The target is a DUF4440 domain-containing protein from Myxococcota.

Target sequence: MSVAAVLAAGSGPWPTHPPARADDVNSIDAIIRAMYASVSFSEGRGPDAERLASLCVPHGRLIKVHANNIDDMSVPEFVERVQTRISEQGLRSFVERELFRRTEVFAGIAHVFTTYESRTDDGGGDQLLYRGINSVQLRHDGRRWWILTILWTDEREDCPIPAAYLPRS

Starting nanobody, numbered sequentially along the chain: QLQLVESGGGLVQAGGSLRLSCTASGSTNVMGWFRQGPGKEREFVAVIVTLTGATYYVDSVKGRFTISRDNAKNTLYLQMNSLKSEDTAVYYCAADGFFFLRDANYWGKGTRVTVSS

In silico complex, binder last:
């Protein structure tokens, strides 16, 4: 057994890292749109795990920041946690969309601060669940963009989203 | 550290009403109620998102229970109407979980609700 075969046998739910669609990763705008699309779902299907993983480096981190702690997850861990909530609480739909974006780019690195809102419809009508900000660290390897980390937190009563990160009214 | 203190549990006849309260010692992102009946696992009851006011209920309590929050008092309420014997449980307040409340970071000690026939 080769060293490569041993390492592949020890990896996550996919035997090799999922390939990305070229149109998802050919620009910063494309990869951010794909990120939001991959976490949105209807009919209780849950996030598109393979698509989301394909956007991220193999060891990419998804980190939700709370007031006093963090949830630091791999893509498979994130998807599993969402799927568990769907099955146990019956979440039928979850749509996350971008409200505002600021981008910093230098050579092959980028940072995107993107404001989101998320909504659900459990049969009783569309409801706004959360707003918040994703901080997305990106790398271009000469062929495509990659997400290294997504760090996010939801808006709170004591920490409203500043007007600078919202659309002009 | 955030503290959650429940109150309002008690003994009530079937068909009656009770209102549970939960006071939080500080800011929360999401709050809700779970319950654990005799010999059963803890189950989700209702949740409210603090900032947006969005609510979600388990099917067995829809139309009978109403979750609400008084923002000024950092207090969560559960109005329980048309109570049934199967609503007998220890009711727990929970706050600030991943996605919803299943993995909530903060839990109260619980308040007992007994529904007599």
């Amino acid at each position: 057994m080769s060293v490569a075969a041993v390492l592949a046998a020890g990896s996550g739910p996919w035997p090799t890292h999922p390939p990305a669609r070229a149109d998802d990763v050919n620009s910063i705008d494309a990869i951010i749109r794909a990120m939001y699309a991959s976490v949105s779902f209807s009919e209780g299907r849950g996030p598109d795990a393979e698509r989301l993983a394909s956007l991220c480096v193999p060891h990419g981190r998804l980190i939700k920041v709370h007031a006093n702690n963090i949830d630091d997850m791999s893509v498979p861990e994130f998807v599993e946690r969402v799927q568990t909530r769907i099955s146990e609480q019956g979440l039928r739909s979850f749509v996350e969309r971008e409200l505002f974006r600021r981008t910093e780019v230098f050579a092959g690195i980028a940072h995107v601060f993107t404001t989101y809102e998320s909504r659900t419809d459990d049969g009783g009508g569309d409801q706004l669940l959360y707003r918040g900000i994703n901080s997305v660290q990106l790398r271009h390897d000469g062929r495509r963009w990659w997400i290294l980390t997504i760090l996010w937190t939801d808006e709170r009563e004591d920490c409203p989203i500043p007007a600078a990160y919202l659309p002009r009214s | 550290q955030l503290q959650l203190v429940e109150s309002g549990g008690g003994l009530v006849q079937a068909g009656g009403s009770l209102r549970l309260s939960c006071t939080a010692s500080g800011s929360t992102n999401v709050m809700g109620w779970f319950r654990q009946g005799p010999g059963k696992e803890r189950e989700f009851v209702a949740v409210i998102v603090t900032l947006t006011g969005a609510t979600y209920y388990v099917d067995s309590v829809k139309g009978r229970f109403t979750i609400s929050r008084d923002n000024a008092k950092n207090t969560l309420y559960l109005q329980m109407n048309s109570l049934k014997s199967e609503d007998t449980a220890v009711y727990y307040c929970a706050a600030d979980g991943f996605f919803f409340l299943r993995d909530a970071n903060y839990w109260g000690k619980g308040t007992r609700v007994t529904v007599s026939s």

All structures and outcomes here are computed predictions, not laboratory measurements.

## Round 1

Once L51I, F99I and D103N are made, predicted binding is severely undermined. In the starting binder, L51 rests against target E155 and E157, F99 nestles among target V82, R85, L91 and F94, and D103 has no stable partner. The variant cannot be placed reliably, so the contacts cannot show which replacement is responsible. The starting sequence remains the working design.

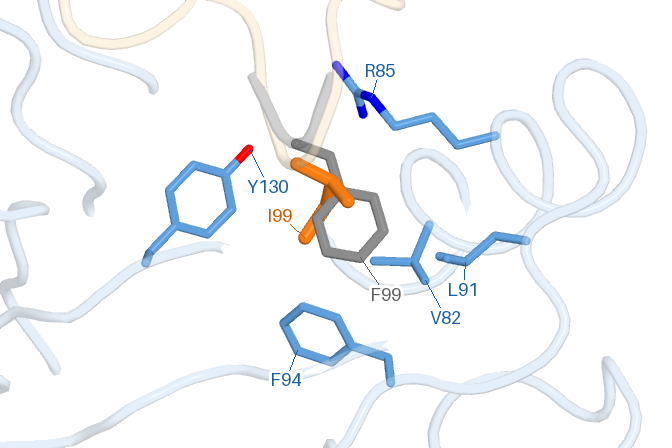
F99I near target V82, R85, L91 and F94, with the old side chain gray, the new one orange and target residues blue. These views use one predicted model apiece and draw its polar contacts as dashes; a bond that most other predictions lack is treated as absent in the text.

## Round 2

The computed effect of T50V, N105H and Y106H is favorable, and all three enter the working design. Binder N105 hydrogen-bonds to target N69, whereas H105 lies against target H66 and N69 and bonds to D71. Binder Y106 only grazes target N68, but H106 hydrogen-bonds to N69. Position 50 skims target E157 either way, suggesting that the histidines, which can donate or accept hydrogen bonds, suit this polar patch.

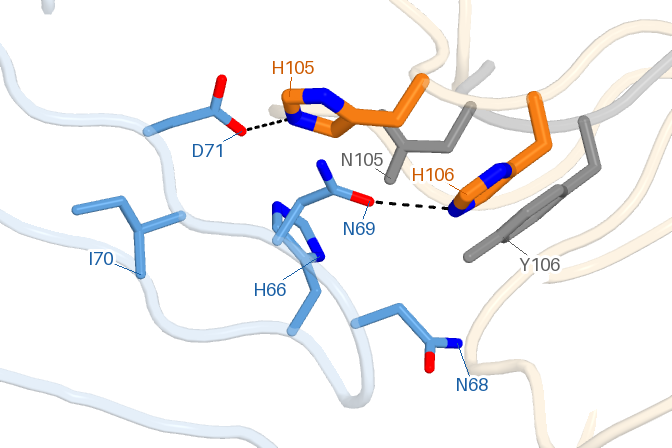
N105H and Y106H beside target H66, N68, N69 and D71.

## Round 3

With F99W and H105N in place, predicted binding is weaker than for the working design. The larger W99 meets the same target residues as F99, while N105 gives up the hydrogen bond to target D71, a plausible cost. Neither replacement is kept.

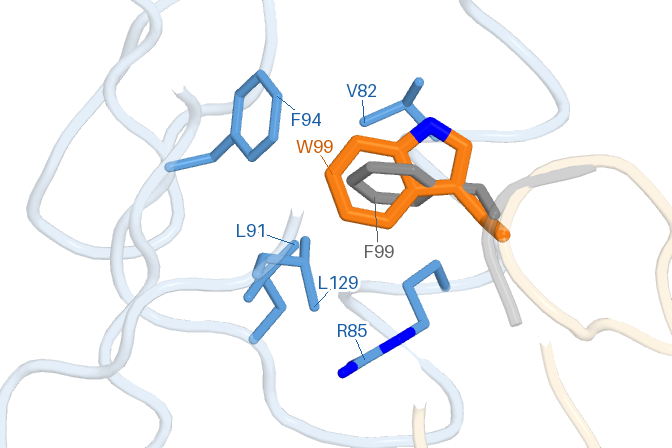
F99W among target V82, R85, L91 and F94.

## Round 4

For V49T and F99G, the prediction is better binding, and both are carried forward. Binder T49 keeps valine's contact with target Y130 but loses L129. G99, lacking a side chain, leaves the largely hydrophobic cluster and just brushes target R85. Elsewhere, binder H105 settles against target D71, while binder T55 and F100 let go of target Q127 and L129, respectively. These changes, mostly losses, do not readily explain the gain.

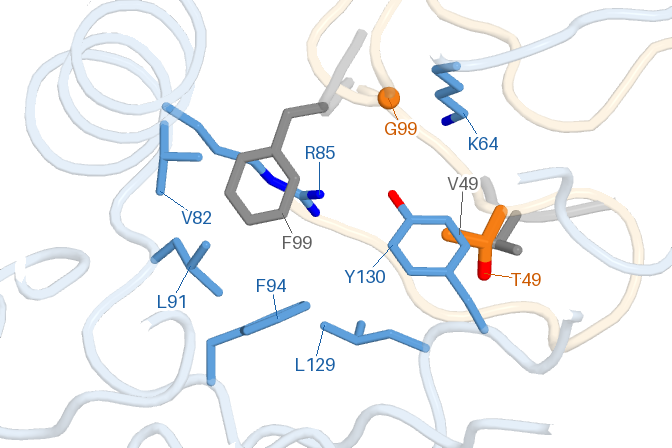
F99G and V49T with target V82, R85, L129 and Y130.

## Round 5

Making S27R, G97K and F98Y would probably compromise binding badly, so the working design stands. Binder F98 sits among target K64, M73, F78, R81, V82 and W152, a largely nonpolar pocket. In the variant the binder shifts, and Y98 lies against target H66, A67 and R156 instead. Binder R27 trades serine's hydrogen bonds to target R156 and D158 for a salt bridge to E157, while K97 finds no lasting partner. The pocket may reject tyrosine's hydroxyl, though the other replacements could also drive the shift.

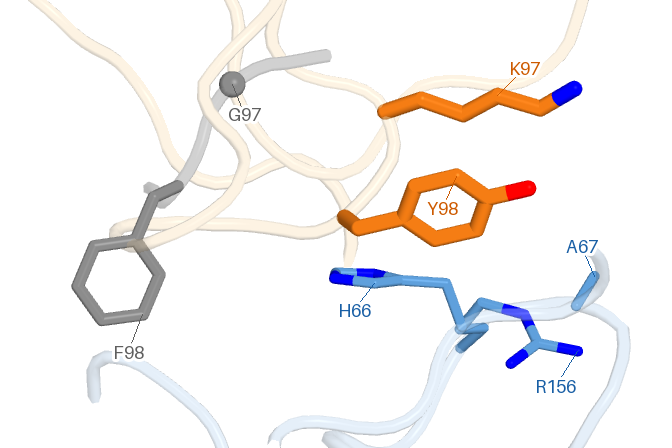
F98Y and G97K near target H66, A67 and R156, with the old binder laid onto the new pose.

## Round 6

The variant carrying G99L, H105N and H106Y has lower predicted affinity than the working design and is dropped. Binder L99 refills the space among target V82, R85, L91 and F94, but position 105 loses target D71 and position 106 loses its bond to target N69. The restored hydrophobic contact apparently does not compensate.

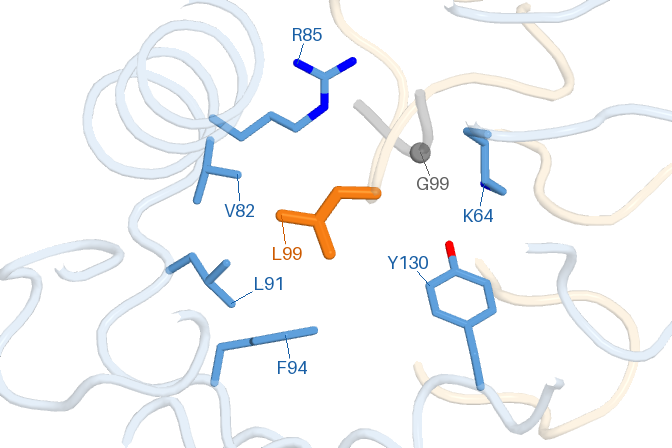
G99L among target V82, R85, L91 and F94.

## Round 7

Once T52S and D96I are made, the modelled interaction is greatly weakened, and both are discarded. Binder T52 hydrogen-bonds to the backbone of target L128 and L129, and D96 lightly touches target H66. Serine retains a hydroxyl whereas isoleucine removes a charge, making D96I the more drastic change, but the variant has no dependable pose to inspect.

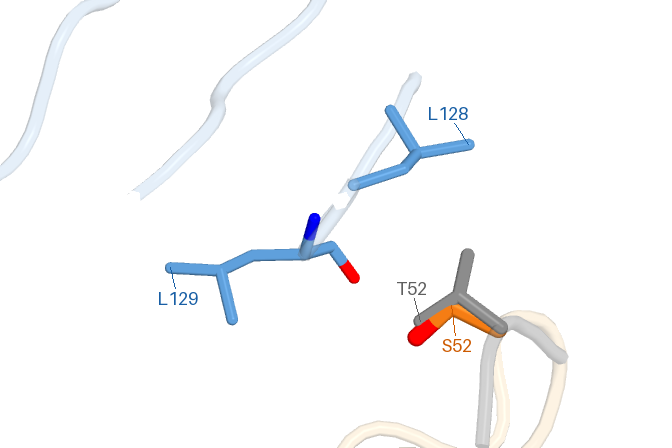
T52S beside target L128 and L129, with the variant laid onto the working design's pose.

## Round 8

The predicted effect of G97Q and F100D is unfavorable, so neither is adopted. Binder Q97 reaches target H66 and R156, and D100, like F100, contacts target R85 and Q89. However, binder S27 loses its bonds to target R156 and D158, and binder F98 loses target M73. The new contacts may come at the expense of more useful ones.

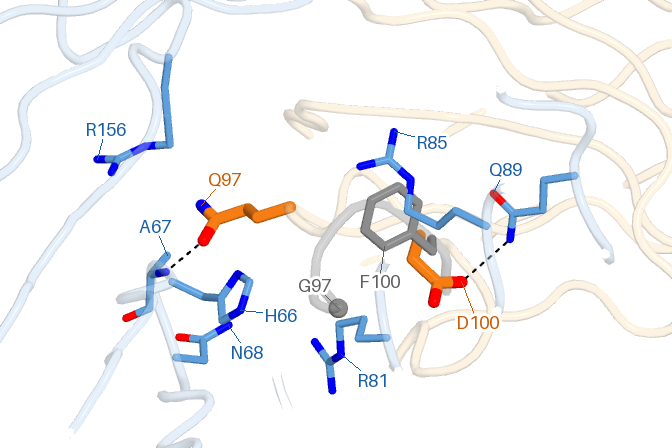
F100D and G97Q with target H66, R85, Q89 and R156.

## Round 9

With L51K in place, binding is expected to be far weaker, and leucine stays. Binder L51 lies against target E155 and E157, so a positive charge looks attractive, yet the variant finds no convincing placement. Glutamate also has a nonpolar stem, and leucine may be exploiting that surface.

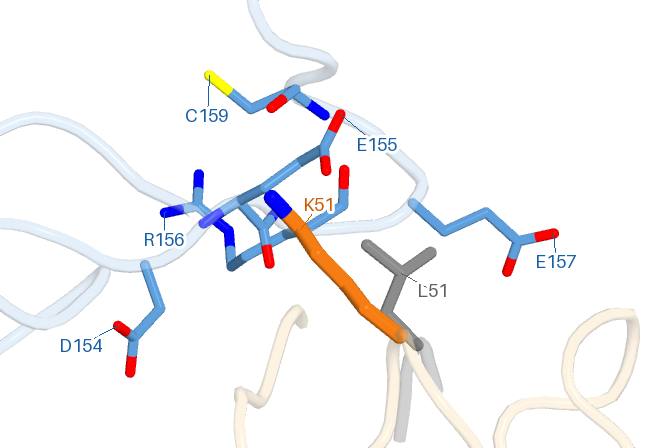
L51K near target E155 and E157, with the variant laid onto the working design's pose.

## Round 10

For T49S, L51D and D96E, the computed verdict is much worse binding, and none is retained. Serine trims the binder side chain that meets target Y130, glutamate lengthens the one near target H66, and D51 would bring negative charge beside target E155 and E157. Repulsion is plausible, but there is no trustworthy pose to confirm it.

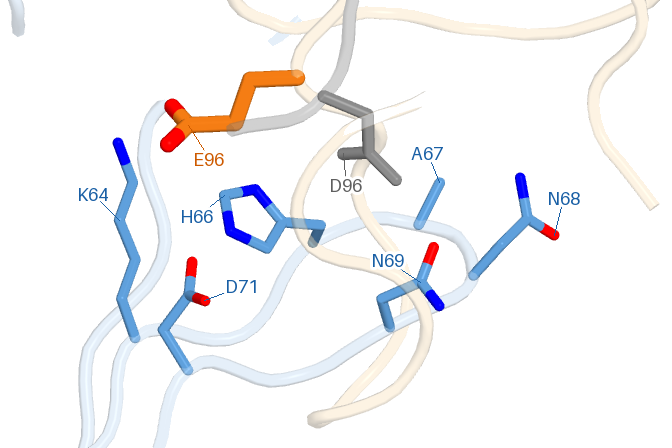
D96E near target K64, H66 and D71, with the variant laid onto the working design's pose.

## Round 11

If H105N were made alone, binding would probably suffer greatly, so histidine remains. Binder N105 hydrogen-bonds to target N69 but no longer holds D71, and binder H106 loses its own bond to N69. The histidines seem to work as a pair. This replacement could also account for rounds 3 and 6, which therefore say little against large residues at 99.

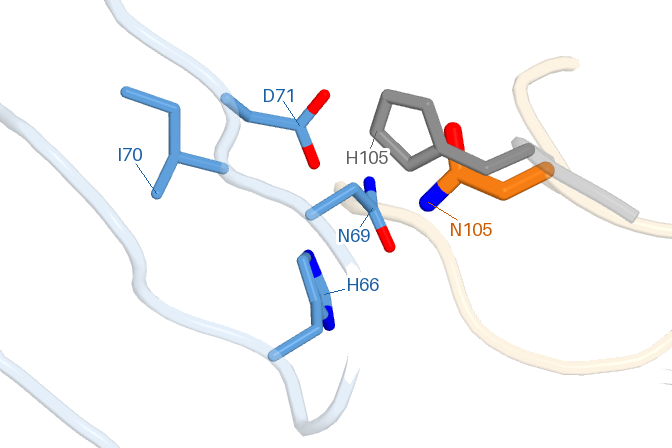
H105N beside target N69 and D71.

## Round 12

The H105R variant has sharply lower predicted affinity and is set aside. Binder R105 still touches target N69 and forms a salt bridge with D71, but the bonds from binder H106 to target N69 and binder S27 to target R156 disappear. Reaching D71 is apparently not enough; histidine's compact ring may also leave its neighbor well positioned.

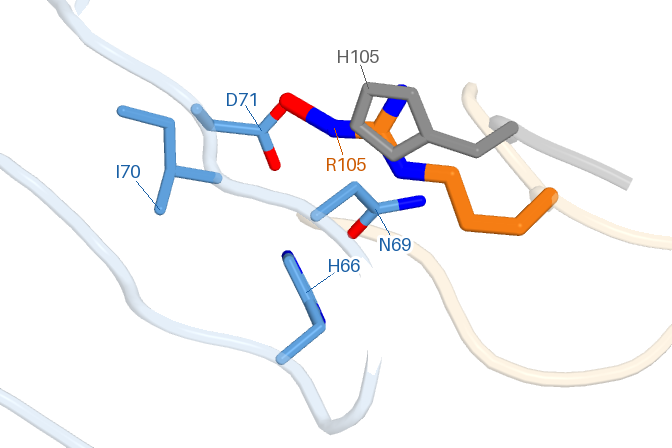
H105R beside target N69 and D71.

## Round 13

Once T52S is made alone, predicted binding is about the same, and the working design keeps threonine. Serine preserves both the packing and the hydrogen bonding to the backbone of target L128 and L129, so threonine's methyl group seems dispensable. This points to D96I as the likely problem in round 7.

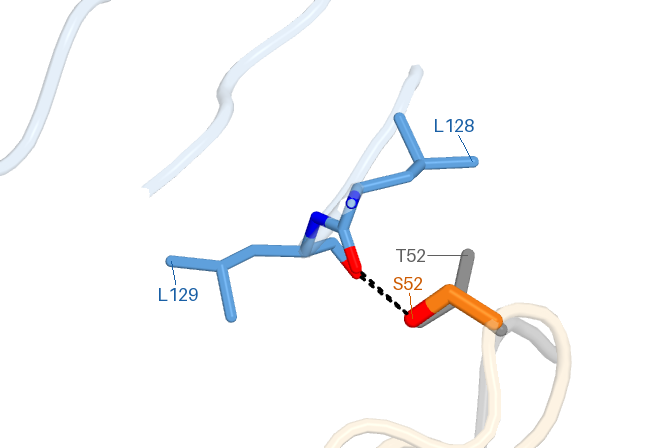
T52S beside target L128 and L129.

## Round 14

The computed effect of T49I and D96S is strongly unfavorable, and both are rejected. Isoleucine adds bulk where binder T49 meets target Y130, and serine removes the binder's charge near target H66. No reliable complex emerges, leaving the cause open, although every variant that replaces D96 has fared very poorly.

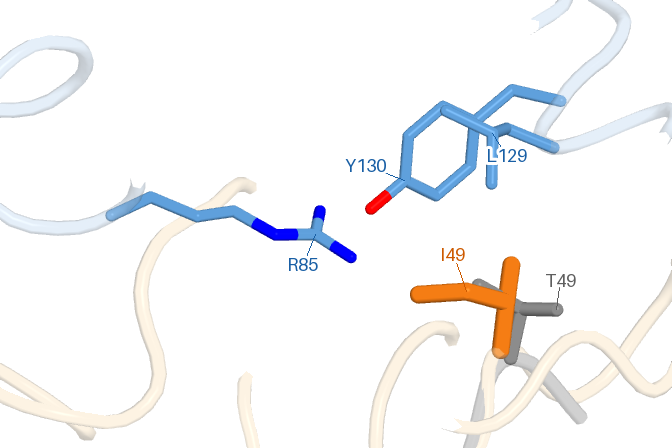
T49I near target R85, L129 and Y130, with the variant laid onto the working design's pose.

## Round 15

With V30G and G99W in place, modelled binding is weaker, and the working design is unchanged. Binder W99 spreads across target R85, L91, F94, T120 and L129, but neighboring F100 loses R85. Binder G30 gives up valine's faint contact with target Y130. Either crowding by tryptophan or a loop loosened by glycine could be responsible.

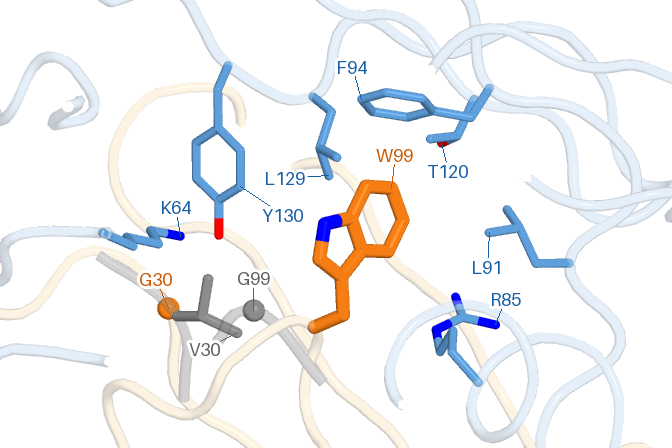
G99W and V30G with target R85, L91, F94 and Y130.

## Round 16

For F100G, the prediction is better binding, and it joins the working design. Binder F100 leans on target R85 and bonds through its backbone to target Q89, whereas G100 scarcely meets either. Meanwhile, binder Y56 gains contact with target Q89, and binder D103 with target R81. Removing the ring may let these residues settle against the target's helix.

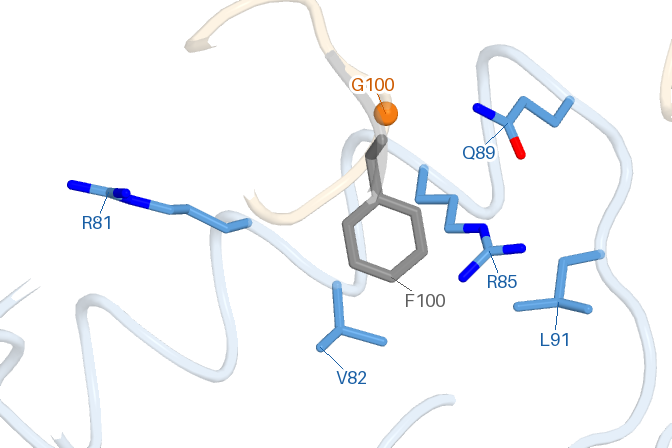
F100G beside target R81, R85 and Q89.

## The final design and what the target favors

The best design carries V49T, T50V, F99G, F100G, N105H and Y106H. It is predicted to bind far better than the start, with a confidently modelled interface.

Final sequence: QLQLVESGGGLVQAGGSLRLSCTASGSTNVMGWFRQGPGKEREFVAVITVLTGATYYVDSVKGRFTISRDNAKNTLYLQMNSLKSEDTAVYYCAADGFGGLRDAHHWGKGTRVTVSS

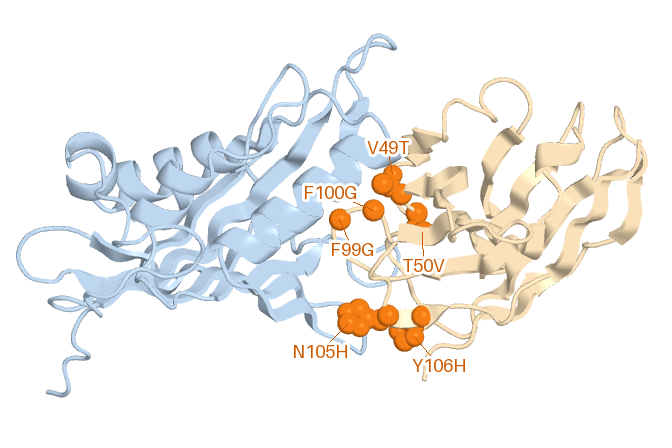
The final complex, with the target pale blue, the binder pale orange and side chains that differ from the start as orange spheres.

The predictions favor a nonpolar anchor supported by well-placed polar groups. Binder F98 fills the pocket around target M73, F78, V82 and W152, although it is never varied alone. Histidines at binder 105 and 106 engage target D71 and N69, and neither asparagine nor arginine substitutes at 105. Leucine suits binder 51, against target E155 and E157, while 52 accepts either threonine or serine to bond with the backbone of target L128 and L129. Around these, binder S27 hydrogen-bonds to target R156 and D158, and binder R102 and D103 form salt bridges with target E88 and R81, respectively.

Near target R85, the predictions favor glycine at binder 100 and, less certainly, at 99, where it arrives together with T49. They argue against lysine at 51 and, from combined replacements only, against aspartate there, replacing D96 or enlarging G97. On this target, extra bulk or an opposite charge does not by itself improve predicted binding.